# A nanobody interface with the ribonuclease P protein

## The starting interface

The starting design is a 112-residue nanobody that sits across strands and loops of its target, the ribonuclease P protein component from Candidatus Uhrbacteria. All structures and binding outcomes here are computed predictions, with no experimental measurement behind them.

Target sequence: MLTRPQRLVREEDFTRVYRRGRQARGGWLTLRVGPGLRGQTRFGIVVPNAVVARAVNRNRIRRQLRALIAHEFSTFPNGFDCIFQVHASPPRTMAEIKAEFMQVREKLNRHS

Starting nanobody: EVQLVESGGGLVQAGGSLRLSCVASGITSSDNIMAWYRQPPGNERDWVATIQGGRTNYADSVKGRFTVSRDNAKNTLYLQMNSLEPEDTATYYCWDLNAAIWGQGTLVTVSS

In silico complex, binder last:
Amino acid sequence: MLTRPQRLVREEDFTRVYRRGRQARGGWLTLRVGPGLRGQTRFGIVVPNAVVARAVNRNRIRRQLRALIAHEFSTFPNGFDCIFQVHASPPRTMAEIKAEFMQVREKLNRHS
Amino acid sequence: EVQLVESGGGLVQAGGSLRLSCVASGITSSDNIMAWYRQPPGNERDWVATIQGGRTNYADSVKGRFTVSRDNAKNTLYLQMNSLEPEDTATYYCWDLNAAIWGQGTLVTVSS
Repeated sequence: MLTRPQRLVREEDFTRVYRRGRQARGGWLTLRVGPGLRGQTRFGIVVPNAVVARAVNRNRIRRQLRALIAHEFSTFPNGFDCIFQVHASPPRTMAEIKAEFMQVREKLNRHS
Repeated sequence: EVQLVESGGGLVQAGGSLRLSCVASGITSSDNIMAWYRQPPGNERDWVATIQGGRTNYADSVKGRFTVSRDNAKNTLYLQMNSLEPEDTATYYCWDLNAAIWGQGTLVTVSS
């Protein structure tokens, strides 16, 4: 579970990551990583209403992604700001969500 | 593969200066995100500074005293450390986001 210091909340921080961050794009999920302003790495999750119309579904995918961040990014170095953006309709099962989560993380480690 | 080698550490008196180097073997670009971290004795690894494309961010504890820079022709990341204090004593590491790797570290000891 992400604590309050681990959450990216301010609009200016999101804008900075969008402008300067490196991205890895999957079929429905994009991960962006940029330089952070704090010692601890922070994570934001963006689930646009235009992509996931029902609030219950937005809350479900946010909860699922927070759990994956807590388990799968625990060793990621501090000093970064990261955004997970849902850009297309996500799948419903945790297994499918984890698969794409791991794929975008893997893509970020590759040289271009 | 990419490897990072830090150097330039040593013993220095409080108020002194050191310049650390991190030489990367392999492909680098100015858009790559690189960072310096330090691990004080008996403590966790803390973020120090980040650089991307000439843009820099610093931990509050080092602002105004430390400067991160890159020489892309030499594939080298630098950390200029001025006005050193005993609390700066640590093993200093560099990190390359694209390769997702750490260097071996270089020890800096600041005596009073």

Numbering is sequential along each chain and follows no antibody scheme. Mutations are always in the binder, and target residues are identified as such.

In CDR1, I33 rests on target G34, P35 and F80. In CDR2, Q52 hydrogen-bonds to the backbone of target R20, and R55 lies against that arginine despite their shared charge. In CDR3, W95 covers target P77 and F80, L97 meets target V33, and N98 hydrogen-bonds to target R22. Framework residues Y37, W47 and W102 line the target loops at R38–G39 and P77–G79, while binder V2 reaches target H111.

## CDR1 and the neighboring loops

Round 1 combines I33L, beside target G34, P35 and F80, with R55S, beside target R20. With these mutations, the nanobody is predicted to bind less strongly. No reliable pose emerges to explain why.

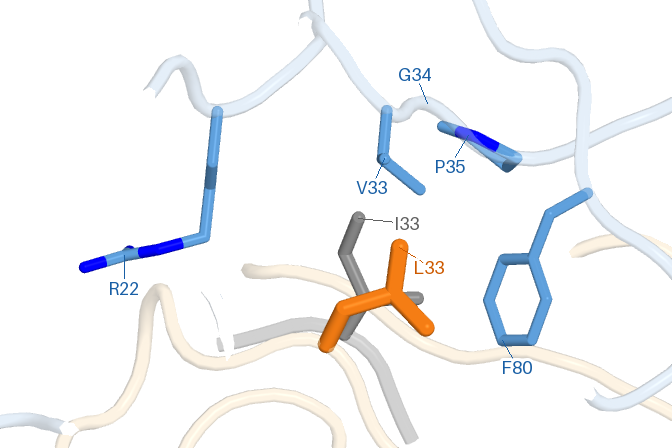
I33L near target V33, G34, P35 and F80, with the old side chain gray, the new one orange and target residues blue. These views use one predicted model apiece and draw its polar contacts as dashes; the text goes by what most predictions agree on, which may be fewer bonds.

Round 2 pairs I33L with A99L and A100G; both alanines graze target N109, and A99 also target H111. Predicted binding, given these mutations, drops. The complex is too uncertain to assign new contacts.

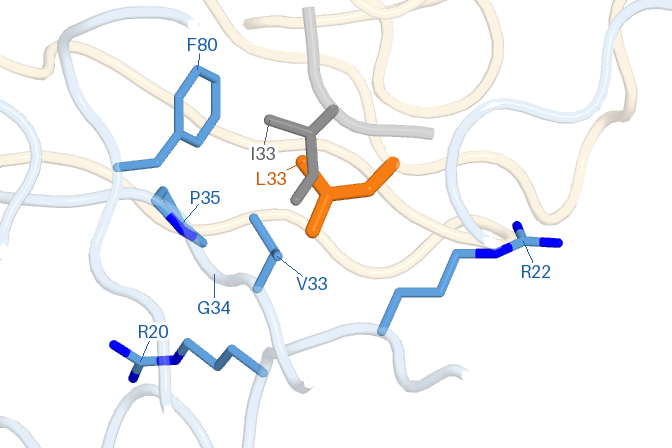
I33L with target R20, R22, V33, P35 and F80.

Round 3 applies only I33L and A100G to the same starting contacts. Following these mutations, modelled binding is reduced, again without a dependable pose. Leucine 33 is common to all three variants, which makes it a suspect.

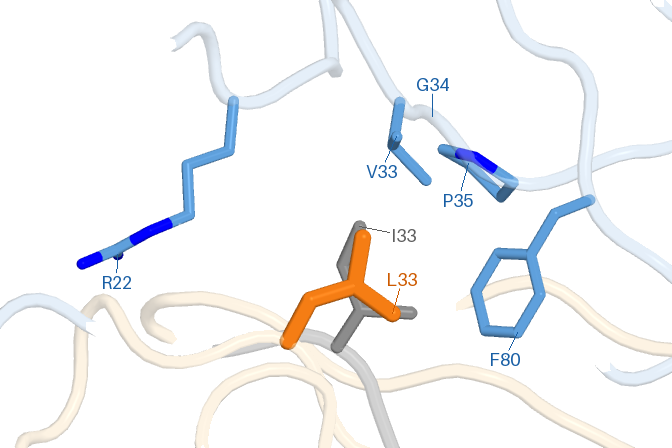
I33L beside target R22, V33, P35 and F80.

Round 4 makes A99L and A100G, replacing the alanines near target N109. The prediction, in short, is much better binding, and this becomes the running best. Both positions still only brush the target, but the L97 backbone gains a hydrogen bond to target N109, and Q52 shifts its packing from target R20 to P35. The pair may help CDR3 settle into a more suitable shape. Round 2 differs only by I33L, so that mutation appears harmful in this background.

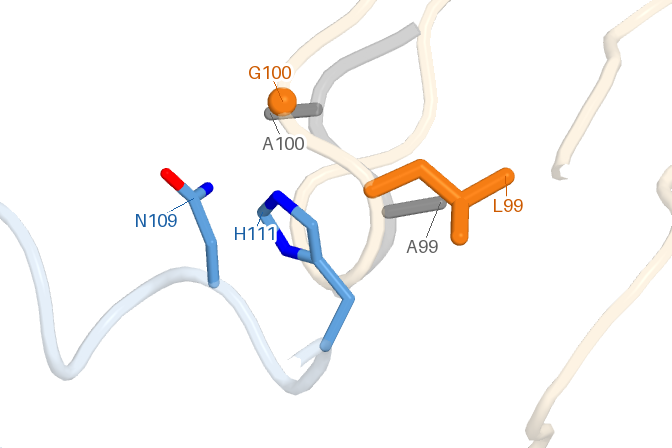
A99L and A100G near target N109 and H111.

Round 5 brings I33L and R55S to the new running best, where both old residues keep their starting contacts. The result is a worse predicted binder. L33 adds target V33, and S55 replaces a like-charge pairing with a hydrogen bond to target R20. These seemingly favorable contacts do not explain the decline.

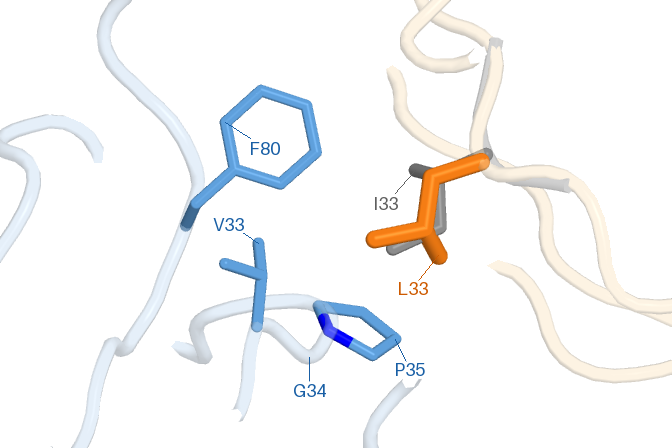
I33L against target V33, G34, P35 and F80.

## Around target R20 and R22

Round 6 introduces N98E and G100E. N98 hydrogen-bonds to target R22 and the backbone of target R110, while G100 skims target N109. So mutated, the binder is expected to bind less strongly. E98 forms a salt bridge with target R22 and E100 another with target R105, but L97 loses its backbone bond to target N109. The charge pairs may not repay a disturbed loop.

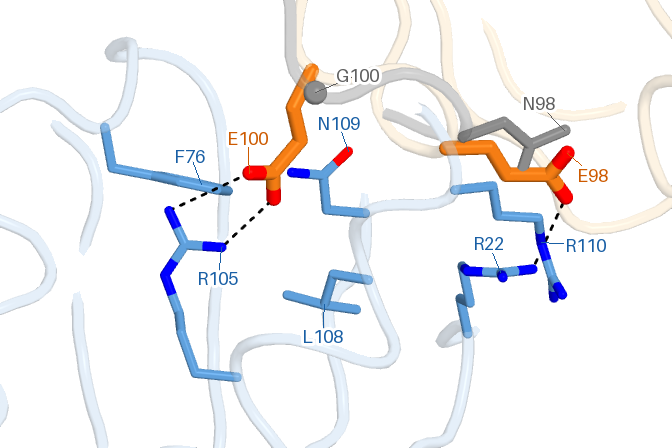
N98E and G100E among target R22, R105, N109 and R110.

Round 7 joins R55Q, next to target R20, with L97A, whose leucine contacts target R22, V33 and F76. Computed binding drops sharply. No trustworthy pose results; shortening the leucine plausibly leaves a hydrophobic gap, although R55Q may contribute.

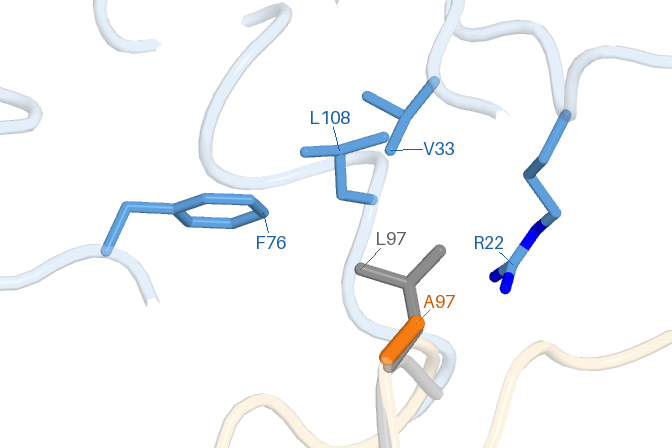
L97A laid onto the earlier design's pose, with target R22, V33, F76 and L108.

Round 8 makes Q52F and N98V, replacing hydrogen-bond partners of the target R20 backbone and of target R22 and R110, respectively. Following these mutations, predicted binding is greatly reduced. F52 lies against target R20 and P35, and V98 against target R22, but those hydrogen bonds vanish, as does the one from L97 to target N109. Nonpolar contact seems a poor substitute at these polar sites.

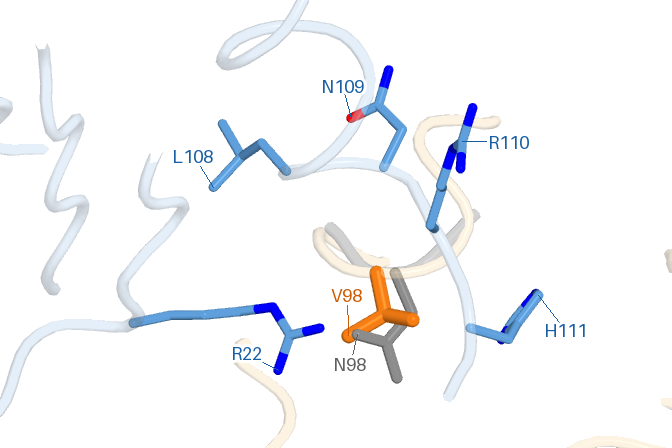
N98V with target R22, N109, R110 and H111.

Round 9 combines I27V, I33L and T56A. Only I33 has steady contacts beforehand, with target G34, P35 and F80. In brief, better binding is predicted, and all three mutations carry forward. L33 adds target V33, V27 grazes target S112, and A56 makes no lasting contact. Elsewhere, D31 gains a salt bridge to target R110, and T50 engages target F80 and the backbone of target G79. Since earlier I33L variants fare worse, any benefit of leucine probably depends on its companions.

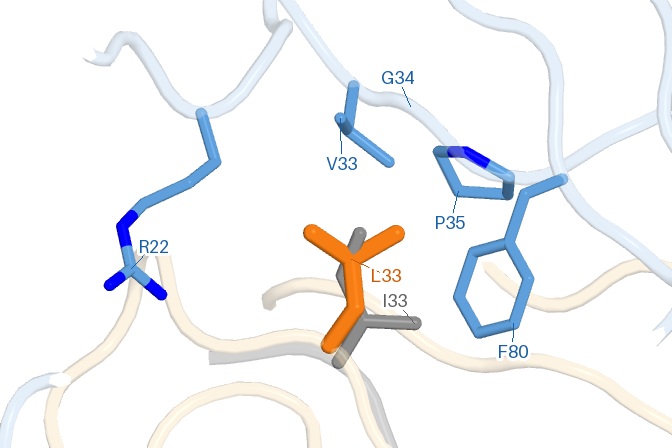
I33L alongside target R22, V33, G34, P35 and F80.

## CDR3 and the CDR2 flank

Round 10 makes L97I and G100M. L97 lies against target V33, F76 and L108, and G100 lightly meets target N109. With this pair, the nanobody is predicted to bind far less strongly. I97 contacts target R22 and V33 but lacks the backbone bond to target N109, while M100 takes up target F76, L108 and N109. The D31 salt bridge also disappears. Branching close to the backbone at 97, or bulk at 100, may unseat the loop.

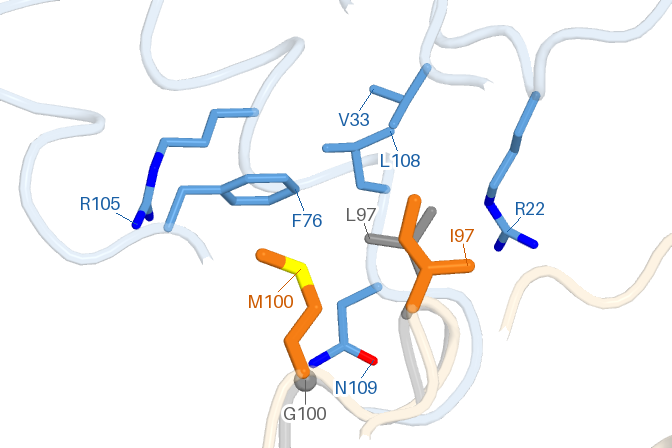
L97I and G100M with target R22, V33, F76, L108 and N109.

Round 11 tries D31Q, G53D and L97F. D31 touches target R22 and pairs with target R110, G53 has no stable partner, and L97 occupies the same hydrophobic patch. Modelled binding falls steeply. Q31 loses the salt bridge, D53 finds no partner, and F97 keeps target V33 and L108 but loses target F76 and N109. Both the lost charge pair and an ill-fitting ring could matter.

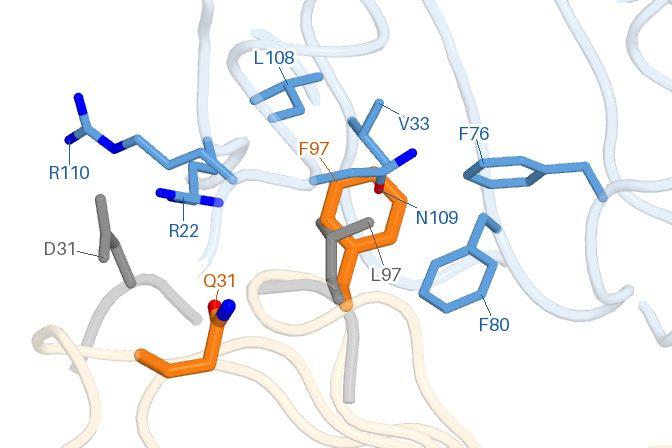
L97F and D31Q near target R22, V33, F76, L108 and R110.

Round 12 introduces R55V, Y58P and L99P. R55 leans on target R20, Y58 has no steady contact, and L99 brushes target N109 and H111. After these mutations, computed binding is much reduced. V55 and P99 scarcely reach the target, and the D31 salt bridge and L97 backbone bond are lost, although N98 gains a bond to the target H111 backbone. Proline restricts the backbone and removes its amide hydrogen, so either proline may distort its loop.

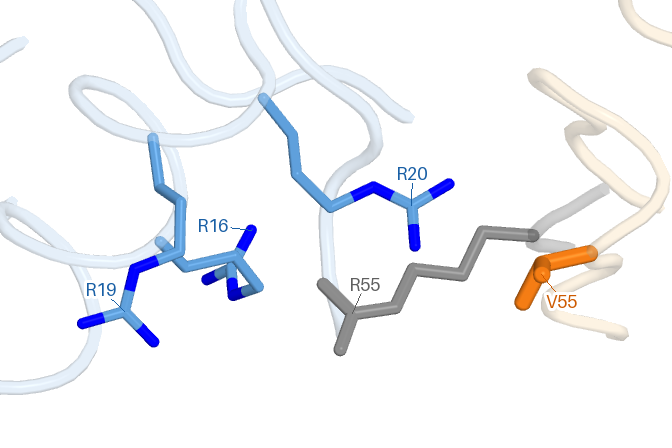
R55V beside target R16, R19 and R20.

Round 13 makes T50S, Q52E and L99Y. T50 contacts target P35, G79 and F80, Q52 meets target R20 and P35, and L99 is peripheral. The short version is much worse predicted binding. Without a credible pose, the cause remains unresolved.

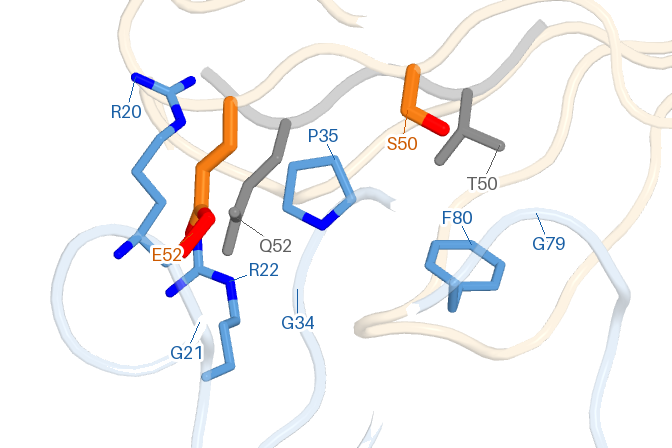
Q52E and T50S with target R20, P35, G79 and F80.

## The target's strands and their basic rim

Round 14 pairs L33M, over target V33, G34, P35 and F80, with N98D, at target R22 and R110. This gives a better predicted binder and the new running best. M33 keeps the same neighbors. D98 forms a salt bridge with target R22 and backbone hydrogen bonds with target R110 and H111, while D31 also pairs with target R22. Aspartate plausibly supplies complementary charge without the extra length of the glutamate in round 6, but its effect cannot be separated from methionine's.

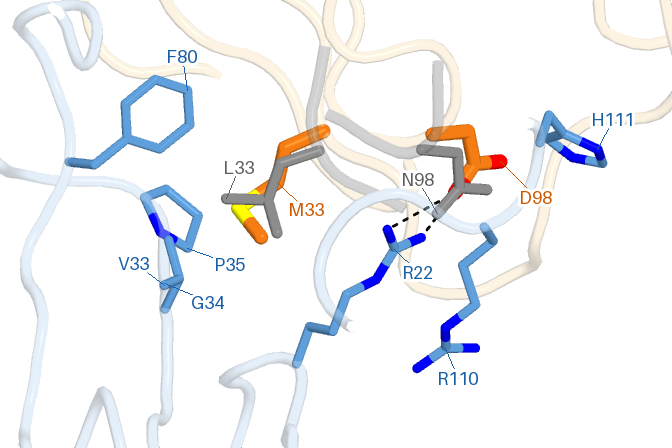
L33M and N98D among target R22, V33, F80, R110 and H111.

Round 15 applies M33I and D98N at those same sites, plus R55L beside target R20. So changed, the binder is expected to bind less strongly. I33 retains methionine's partners and L55 still touches target R20, but N98 offers target R22 only a hydrogen bond, and T50 leaves target F80. Relieving the like-charge pairing apparently does not offset these losses.

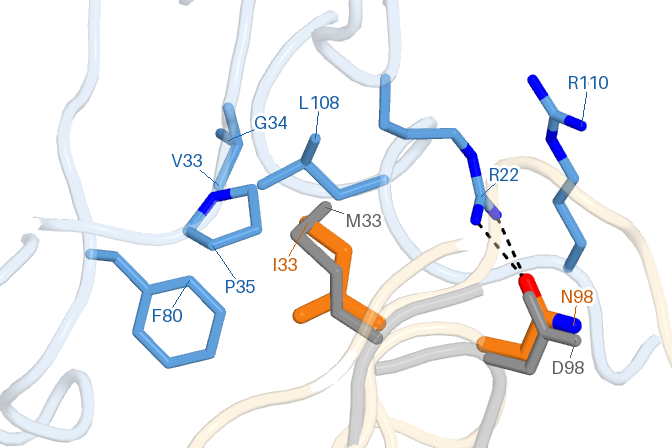
M33I and D98N near target R22, V33, F80 and R110.

Round 16 combines D31Q, R55W and W95I. D31 bridges target R22 and R110, R55 adjoins target R20, and W95 covers target F76, P77 and F80. Predicted binding drops markedly, and the binder's placement becomes uncertain. Removing both an acidic partner and a broad aromatic surface is a plausible cause.

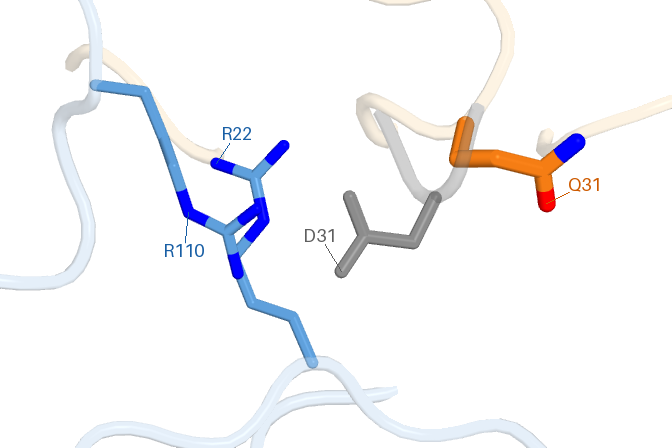
D31Q laid onto the earlier design's pose, with target R22 and R110.

Round 17 makes V27I, M33I and D98N. The V27 backbone hydrogen-bonds to target H111, and the other two sit as in round 14. Following these reversions, modelled binding is reduced. I27 rests on target S112 without that bond, while I33 keeps methionine's neighbors. As in round 15, position 98 loses its salt bridge and T50 its contact with target F80, suggesting that M33 and D98 are useful at least as a pair.

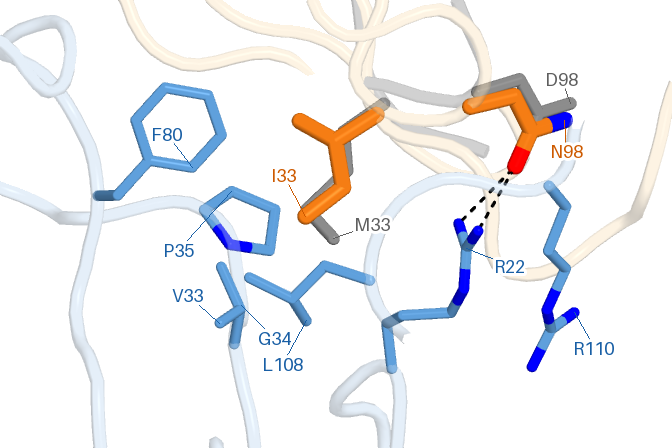
M33I and D98N with target R22, P35, F80 and R110.

Round 18 introduces N57Y and W95Y. N57 skims target P35, G36 and L37, while W95 spans target F76, P77 and F80. In short, far worse binding is predicted. Y57 settles against target L37, but Y95 retains only target F80, and D31 loses its bridge to target R110. The smaller ring probably cannot cover the patch that tryptophan does.

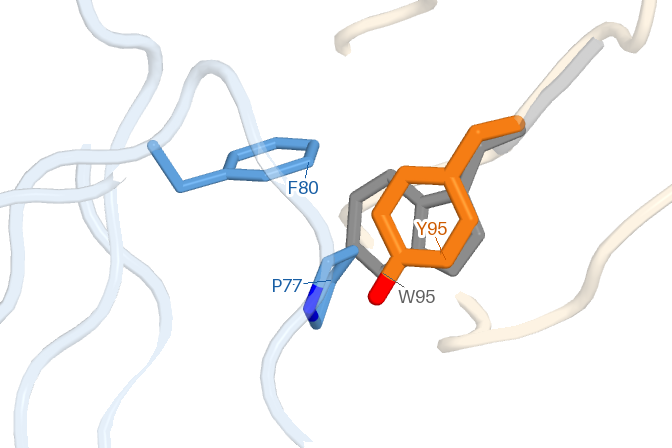
W95Y with target P77 and F80, the old binder laid onto the new pose.

Round 19 makes S29A and L97I. S29 grazes target R22 and R110, and L97 contacts target R22 while bonding through its backbone to target N109. The outcome is a much worse predicted binder. The pose shifts, A29 has no steady contact, I97 only brushes target R22 and V33, and D31 loses its salt bridges. As in round 10, isoleucine's shape may suit this position poorly.

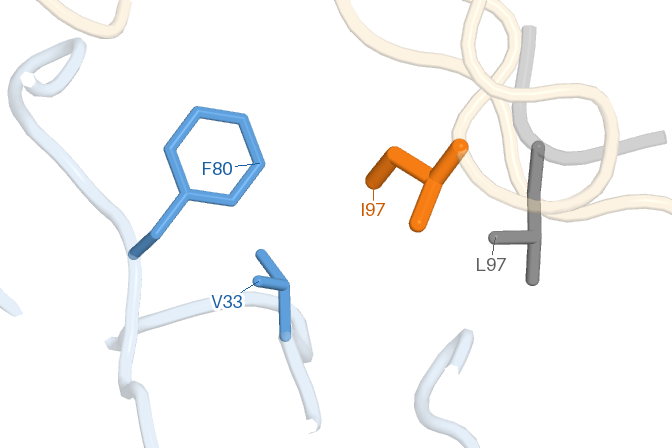
L97I with target V33 and F80, the old binder laid onto the new pose.

## The whole interface

The overall best design comes from round 14 and carries I27V, I33M, T56A, N98D, A99L and A100G. It is predicted to bind far better than the start, with a confidently modelled interface.

Final nanobody: EVQLVESGGGLVQAGGSLRLSCVASGVTSSDNMMAWYRQPPGNERDWVATIQGGRANYADSVKGRFTVSRDNAKNTLYLQMNSLEPEDTATYYCWDLDLGIWGQGTLVTVSS

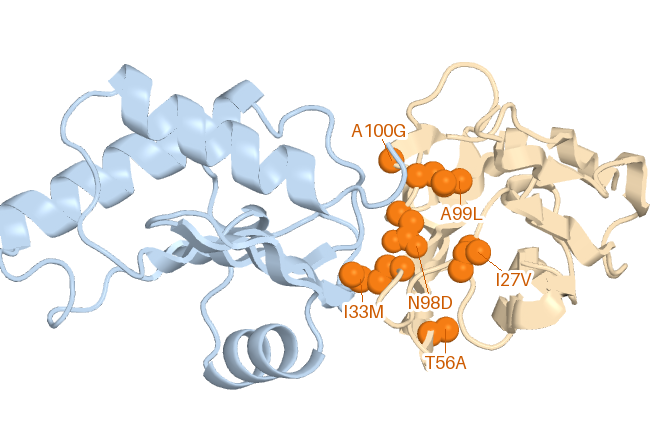
The final complex, with the target pale blue, the binder pale orange and side chains that differ from the start as orange spheres.

The predictions favor a hydrophobic center with an acidic edge. Binder M33, T50 and W95 cover the surface around target P35, P77 and F80, supported by framework Y37, W47 and W102. Short acidic side chains at binder 31 and 98 complement target R22 and R110, and Q52 supplies a hydrogen bond to the target R20 backbone. In CDR3, leucine at 97 and the L99–G100 pair accompany a backbone bond to target N109 that many weaker variants lose.

The predictions disfavor variants that replace L97 or Q52, shrink W95, neutralize D31 or put prolines at 58 and 99, although each change is seen only alongside others. No variant replacing R55 improves predicted binding, despite the neighboring positive charge. Added salt bridges appear to help when the existing packing and CDR3 backbone bonds largely survive.